Side-chain swaps in an antibody Fv modelled against a GIY-YIG nuclease family protein

The surface this Fv covers is mostly loop, bordered by a few helical residues and rich in charged and polar side chains. It belongs to a GIY-YIG nuclease family protein from an Acetobacteraceae bacterium. All structures and binding effects here are model predictions, and experiments might show otherwise.

Target sequence: MPSSGMGRYYPLTNEEISQAVKVTRPGAYALGHINKGSAFCVDYIGRSDADLADCLKKHAEAKQYPYFKFMCLKSAKAAFEKECNLYHDFKPDGNDKHPEDSKGNTKEKCPRCPKI

Starting Fv: VH: QVQLQQSDAELVKPGASVKISCKASGYDSTGYKLHWVKQKPEQGLEWIGYILLYYDFLKYNEKFKGKATLTADKSSSTAYMQLNSLTSEDSAVYFCKMGRLHYWGQGTTLTVSS VL: DIVMTQSQKFMSTSLGNRVSVTCKASQNINYRLAWFQQKPGQSPKTLIYSASTRYSGVPDRFTGSGSGTDFTLTINNVQSEDLAEYFCQQLAPFPRTFGGGTKLEIK

Predicted starting complex, target first:
Amino acid sequence: MPSSGMGRYYPLTNEEISQAVKVTRPGAYALGHINKGSAFCVDYIGRSDADLADCLKKHAEAKQYPYFKFMCLKSAKAAFEKECNLYHDFKPDGNDKHPEDSKGNTKEKCPRCPKI
Amino acid sequence: QVQLQQSDAELVKPGASVKISCKASGYDSTGYKLHWVKQKPEQGLEWIGYILLYYDFLKYNEKFKGKATLTADKSSSTAYMQLNSLTSEDSAVYFCKMGRLHYWGQGTTLTVSS
Amino acid sequence: DIVMTQSQKFMSTSLGNRVSVTCKASQNINYRLAWFQQKPGQSPKTLIYSASTRYSGVPDRFTGSGSGTDFTLTINNVQSEDLAEYFCQQLAPFPRTFGGGTKLEIK
């Protein structure tokens, strides 16, 4: 059972996002559900390069996932690296593809992929 | 703009194995999960598993472990599904699809006949 | 595994009518559901994702509704080209699972 290192989970609603994410910063996030044992199960991994709350609110409006965890990070690069680590750790069912940086690259920038 | 081209229909005998191919072409297709789906007449659709063409990430539906083996050739952007120990229950149309909603191959019909 | 049930295997209707295809999930999937159309001899095509969002190019006579466990695809003003089989699929955890399908016939 991997750990996200992101602390508690929150209901994925505009109100909860505004209360939890009070600054405009890059970050990584996990979207998910609560299992029968009351544990947060990761379904989707993502990041924001600039405004984490705005990204999360778009997911809240899509209503695909009931809960989220997040981590604000100091840069878009740090957010991408955290997103990649979470993606490799959890292999989340909800993601269609491996994370890409702002230019669409995956392997050269991901800390977990073999370099070629 | 991604296109998925599958190998031709196969007619095989019970007990044999078959390897179905799915070639991805177009813009950058290497980051997407490539899924395999089985469709039998009158029985609907079953998800077999996925493979990530660029990495050795794969996942099987437990029902198909041992029956299906997923592989990929990154240099040709081609995914393969091998089906082993074929029986009449394996007769179906098999689709590859990229992502969960978008690009589908044309399907490969497998007929297992004695 | 999440079981997706389409209780109506066949439906018959006339041009211009309204039909509703239902899909039930064995557990809460929120809005993580898609609807596909498959015409004879063709690959499936996406109609609706996220329960109610039409895929690009899909006519607005196709609407999706519902959340949680109960979902409906409604086809208003049925046209002759709507002769097809309609499947739901849950987009929640693996394994991805499909409904058994509903064949729409047009008299």

Binder residues are marked HC (heavy chain) or LC (light chain), and unmarked residues are the target's. Numbering is sequential along each chain. Each variant is built on and compared with the reference, the best design so far.

HC Y54H changes a CDR-H2 tyrosine that lies against Lys107. Upon this swap, the complex is predicted to form about as readily. The smaller histidine only grazes Lys107, while HC Leu52 meets Tyr87 and HC Asp28 is no longer near the like-charged Glu100. The reference stays.

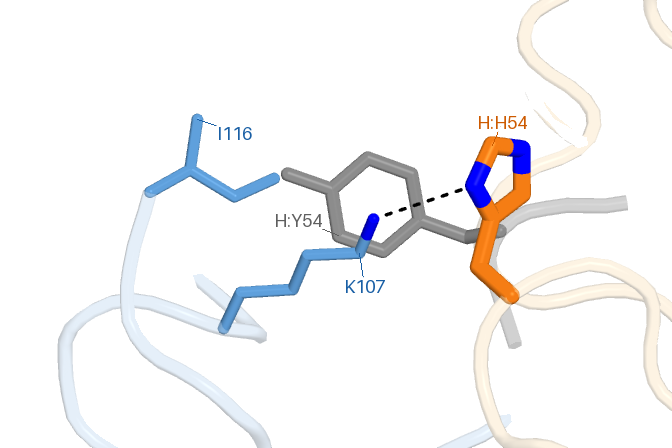
HC Y54H near Lys107 and Ile116, with the old side chain gray, the new one orange and target residues blue. In every panel, a dashed line is a polar contact in that particular model; the discussion ignores those that don't recur across predictions.

HC Y54D puts an acid in place of the same ring beside Lys107. Incorporating it is not expected to alter affinity appreciably. The aspartate forms a salt bridge with Lys107, but HC Lys74 now lies near that lysine too, and the repulsion may offset the gain.

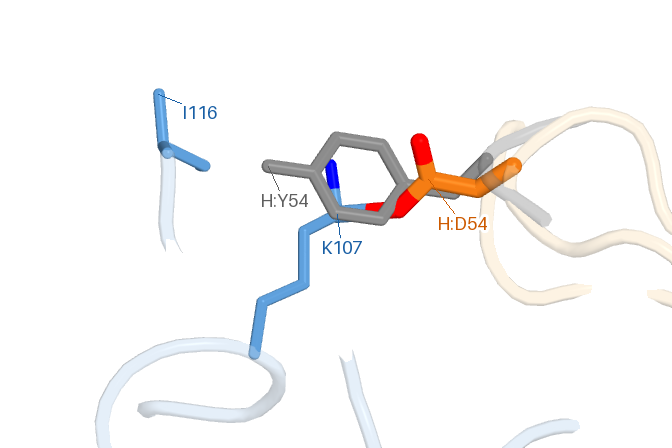
HC Y54D near Lys107 and Ile116.

HC K33G removes a CDR-H1 side chain that hydrogen-bonds to the backbone of Pro92 and Asn95, at a residue whose main chain pairs with that of Asp96. By the model's reckoning, this variant is a weaker binder than the reference. It cannot be placed reliably on the target, plausibly because glycine has nothing to offer those carbonyls.

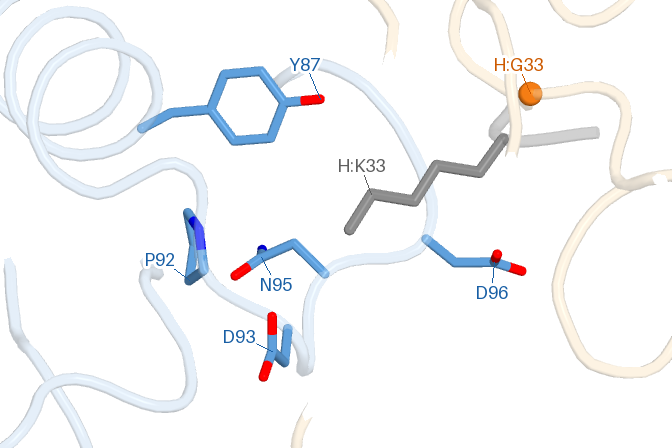
HC K33G near Pro92, Asn95 and Asp96.

HC K33N replaces the same backbone-binding lysine with a short amide. Should the binder carry it, predicted affinity falls. The binding mode is again uncertain. Asparagine can donate hydrogen bonds, so the site probably needs lysine's reach or charge as well.

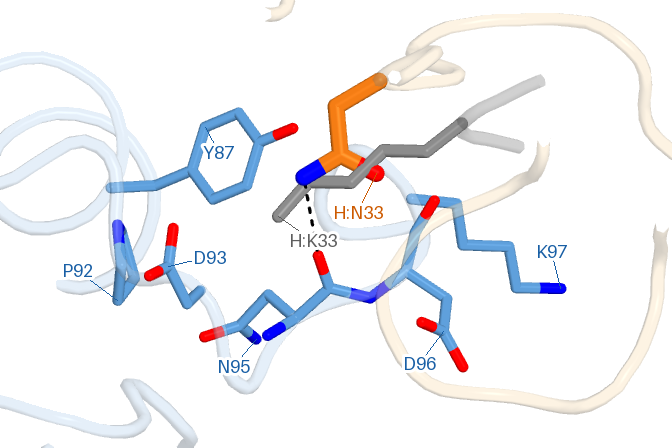
HC K33N near Pro92, Asn95 and Asp96.

HC S29F enlarges a CDR-H1 serine that has no lasting contact with the target. Upon this swap, the modelled complex forms less readily, and no dependable arrangement emerges. Contacts do not explain this, though a bulky ring might distort the loop that carries HC Lys33.

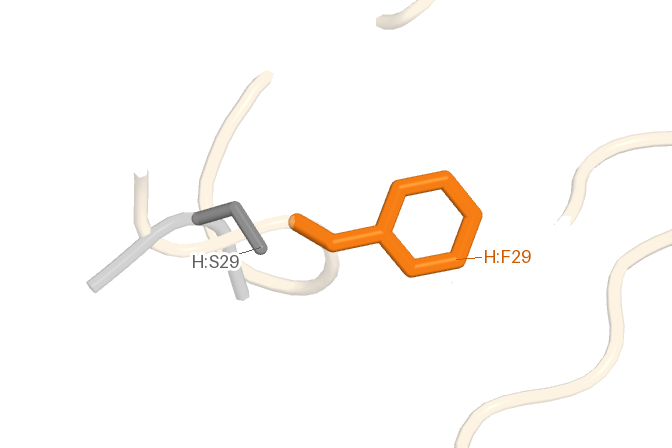
HC S29F, with no target residue close enough to be drawn.

LC R32Y and LC F94Y come together. LC Arg32, in CDR-L1, forms a salt bridge with Asp43 and rests on Gln64 and Tyr65. LC Phe94, in CDR-L3, lies against Asp93 and bonds to it through its main chain. Incorporating both is predicted to reduce affinity, and the fit becomes uncertain. Losing the arginine is a plausible cause, but this variant cannot separate the swaps.

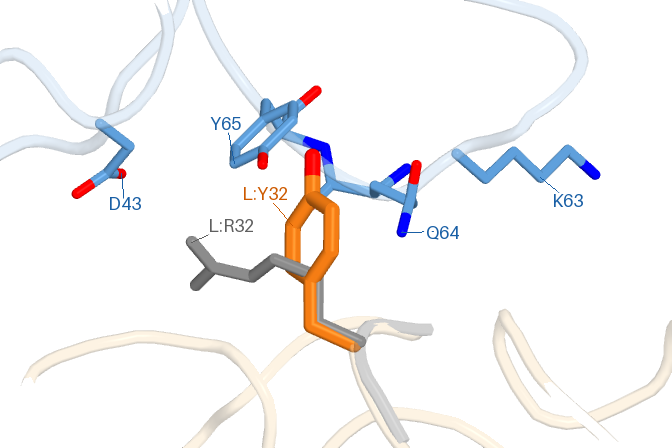
LC R32Y near Asp43, Gln64 and Tyr65, with the variant laid onto the earlier design's pose.

HC G31T adds a side chain to a CDR-H1 glycine that makes a backbone-to-backbone hydrogen bond with His98. By the model's reckoning, the variant binds about as well as the reference. The bond survives, presumably because it needs no particular side chain, and a new contact with Thr106 brings no evident benefit.

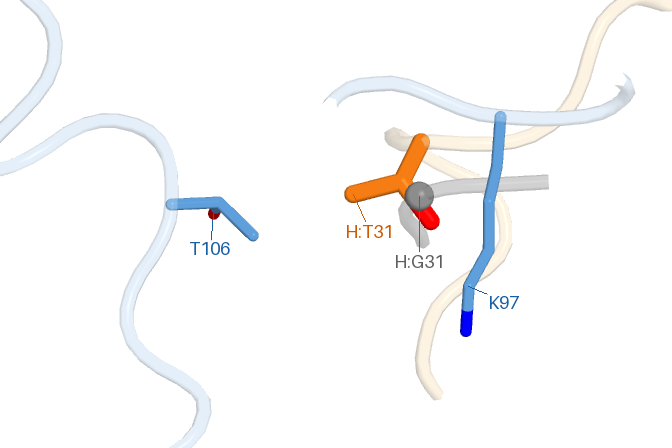
HC G31T near Lys97 and Thr106.

HC F57H alters a CDR-H2 ring that sits against Tyr87 and Lys91. Should the binder carry it, computed affinity holds roughly steady. The smaller, more polar ring keeps Lys91 but loses Tyr87, suggesting that the latter contact is dispensable here.

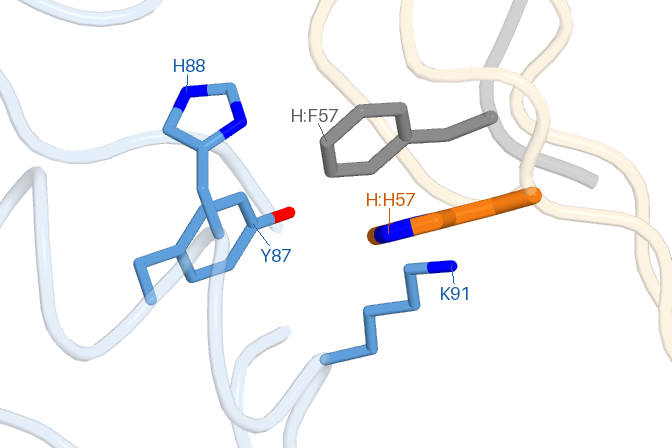
HC F57H near Tyr87, His88 and Lys91.

LC Y31R replaces a CDR-L1 tyrosine that leans on Lys63. Upon this swap, the complex is predicted to form far more readily, and the variant becomes the reference. The arginine still lies along Lys63, LC Asn30 now meets Gln64, and HC Arg100 loses a main-chain bond to Asp96. These shifts do not explain so large a gain, especially between two positive residues, but the flexible side chain may let the loop settle closer.

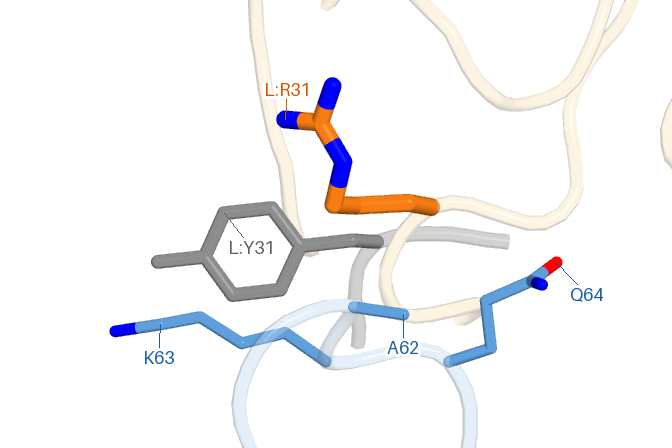
LC Y31R near Ala62, Lys63 and Gln64.

LC R32S shortens the neighboring arginine, which in this reference hydrogen-bonds to the Gln64 backbone and rests on Gln64 and Tyr65. Incorporating it is expected to reduce affinity sharply. The model finds no reliable placement. Serine probably cannot reach that backbone or cover the same surface, and tyrosine may have been a poor substitute earlier for lack of the guanidinium group.

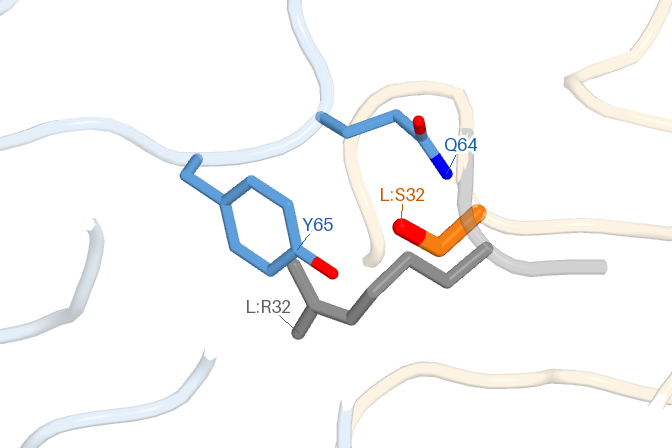
LC R32S near Gln64 and Tyr65.

LC N30Y exchanges the CDR-L1 asparagine touching Gln64 for an aromatic ring. By the model's reckoning, this variant is a stronger binder, and it is carried forward as the reference. The tyrosine keeps Gln64 and extends to Pro66. Aromatic faces sit well against proline rings, which likely accounts for the gain.

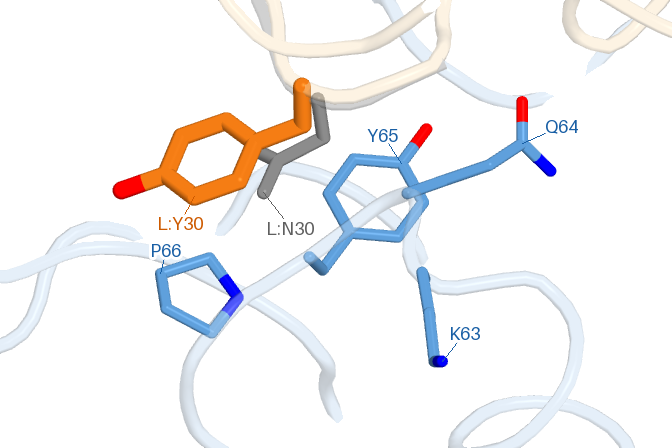
LC N30Y near Gln64 and Pro66.

HC F57I trades the ring beside Tyr87 and Lys91 for a branched aliphatic group. Should the binder carry it, predicted affinity stays about level. Isoleucine keeps both contacts, and HC Leu52 comes against Tyr87. Taken with the histidine variant, this suggests a tolerant position.

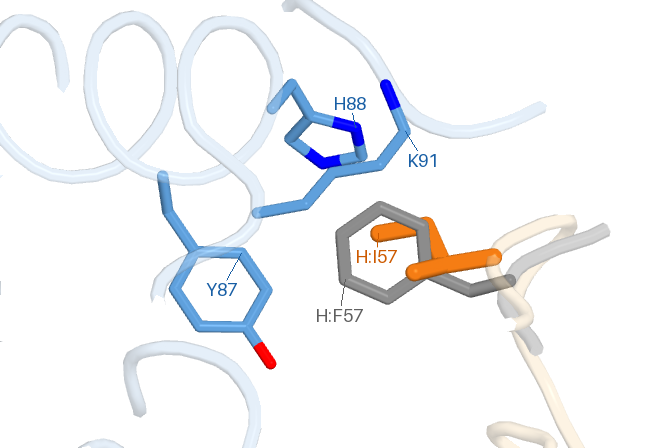
HC F57I near Tyr87, His88 and Lys91.

LC F94D places an acid where phenylalanine touches Asp93 and bonds to it through the main chain. Upon this swap, the modelled complex forms about as readily. Both interactions persist despite the adjacent negative charges, although LC Arg31 loses a hydrogen bond that it makes to the Ala62 backbone in the reference. The main chain may matter more than the side chain here.

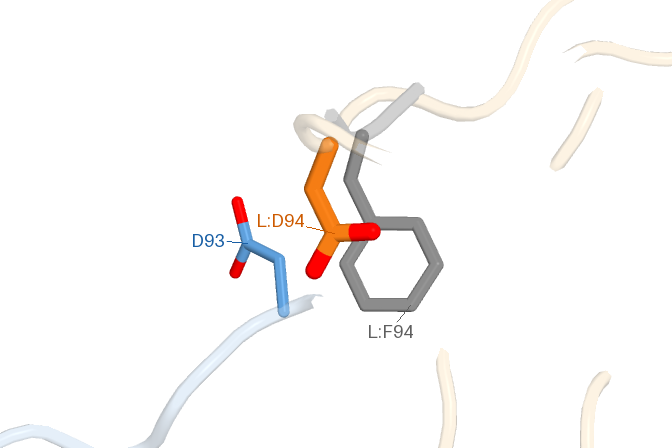
LC F94D near Asp93.

HC G31E is combined with HC R100Y. The glycine pairs with the His98 backbone, while the CDR-H3 arginine, in this reference, lies against Asp96 with a salt bridge and a main-chain hydrogen bond. Incorporating both is predicted to reduce affinity greatly. The main-chain bonds remain and the glutamate gains a salt bridge with Lys115, but the bridge to Asp96 disappears, as does the contact of HC Tyr54 with Lys107. Lost charge pairing at Asp96 is a reasonable suspect, though neither swap is isolated.

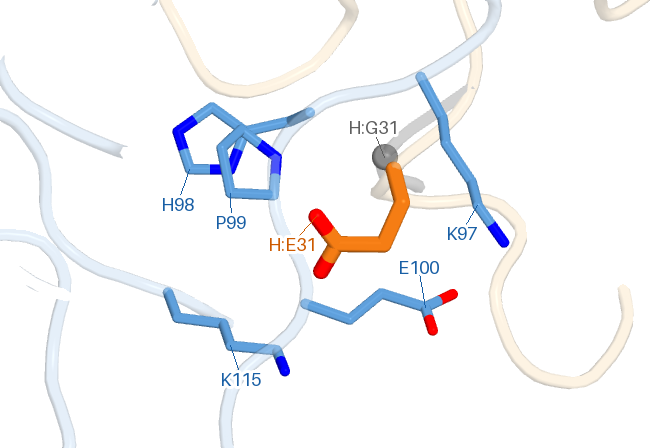
HC G31E near His98, Glu100 and Lys115.

HC R100K changes only the arginine paired with Asp96, retaining its positive charge. By the model's reckoning, this variant is a weaker binder. Lysine still touches Asp96, keeps the main-chain bond and reaches the Gly94 backbone, yet forms no salt bridge. Arginine's broad guanidinium group probably engages the carboxylate in a way that neither lysine nor tyrosine can.

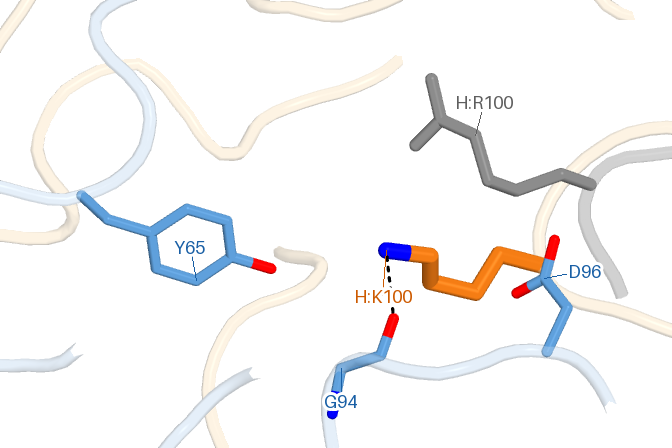
HC R100K near Gly94 and Asp96, with the old binder laid onto the new pose.

HC Y32F and HC L52G are made together. The CDR-H1 tyrosine lies against Asp96 and Lys97, and the CDR-H2 leucine just brushes Tyr87. Should the binder carry both, its predicted affinity rises, and this variant becomes the reference. Phenylalanine keeps the tyrosine's contacts, while glycine makes no lasting ones. HC Tyr55 now touches and hydrogen-bonds to Tyr87, and LC Arg31 pairs backbone to backbone with Lys63. Removing the leucine may make room for HC Tyr55, but the credit belongs to the pair.

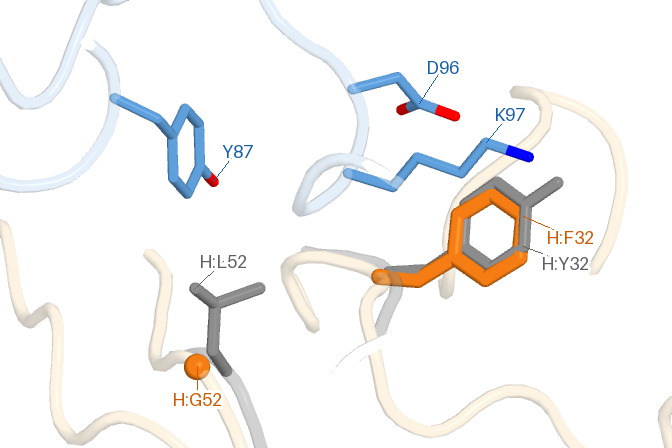
HC Y32F and HC L52G near Tyr87, Asp96 and Lys97.

HC F57Y and HC K59G both lie in CDR-H2, where the phenylalanine now contacts Tyr87, His88 and Lys91 and the lysine forms a salt bridge with Asp93. Upon these swaps, the complex is predicted to form much less readily, with no trustworthy geometry. Since HC position 57 tolerates other changes, the lost salt bridge is the likelier cause, although the added hydroxyl could contribute.

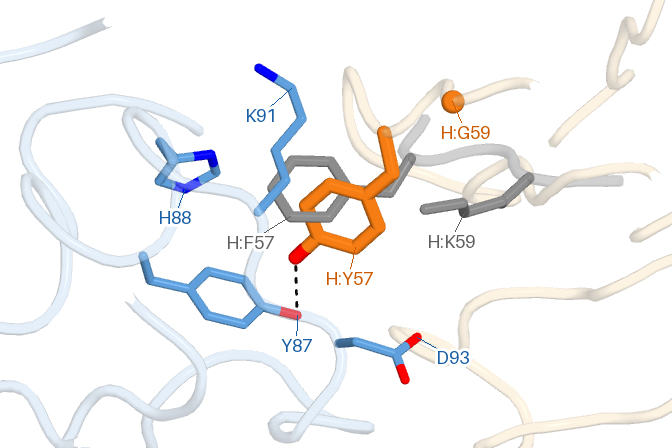
HC F57Y and HC K59G near Tyr87, His88, Lys91 and Asp93.

HC F32V and LC R32G shrink, respectively, the ring against Asp96 and Lys97 and the arginine that binds the Gln64 backbone and covers Gln64 and Tyr65. Incorporating them is expected to reduce affinity steeply, and the placement is unresolved. The earlier serine variant suggests that losing the arginine could suffice, leaving the valine's effect unknown.

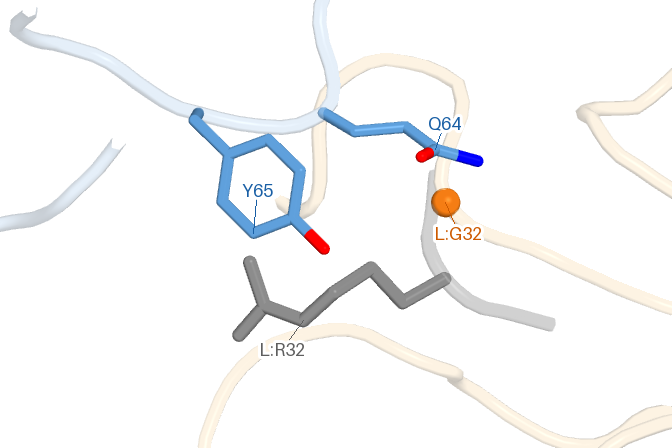
LC R32G near Gln64 and Tyr65.

The best design overall carries HC Y32F, HC L52G, LC N30Y and LC Y31R. It is predicted to bind far better than the starting Fv, with a confidently modelled interface.

Final Fv: VH: QVQLQQSDAELVKPGASVKISCKASGYDSTGFKLHWVKQKPEQGLEWIGYIGLYYDFLKYNEKFKGKATLTADKSSSTAYMQLNSLTSEDSAVYFCKMGRLHYWGQGTTLTVSS VL: DIVMTQSQKFMSTSLGNRVSVTCKASQNIYRRLAWFQQKPGQSPKTLIYSASTRYSGVPDRFTGSGSGTDFTLTINNVQSEDLAEYFCQQLAPFPRTFGGGTKLEIK

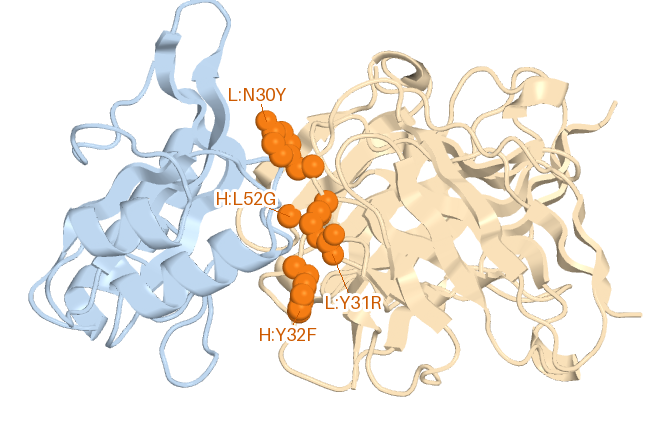
The whole final complex, with the target pale blue, the binder pale orange and side chains that differ from the start shown as orange spheres.

On this target, the predictions favor long, positive side chains that reach loop backbone and acidic residues. These are HC Lys33 at Pro92 and Asn95, LC Arg32 at Gln64 and Tyr65, LC Arg31 at Ala62 and Lys63, and probably HC Lys59 at Asp93. Arginine is also preferred at HC position 100, although the final model shows only its main-chain bond to Asp96. Aromatic rings suit LC position 30 against Pro66 and HC position 55 against Tyr87, and phenylalanine at HC position 32 is favored in combination with glycine at HC position 52.

HC positions 31, 54 and 57 and LC position 94 accept the single swaps tried without predicted gain, so an added contact or salt bridge is not enough in itself. The predictions disfavor shortening the basic anchors, substituting lysine for HC Arg100, and placing a bulky ring at HC position 29.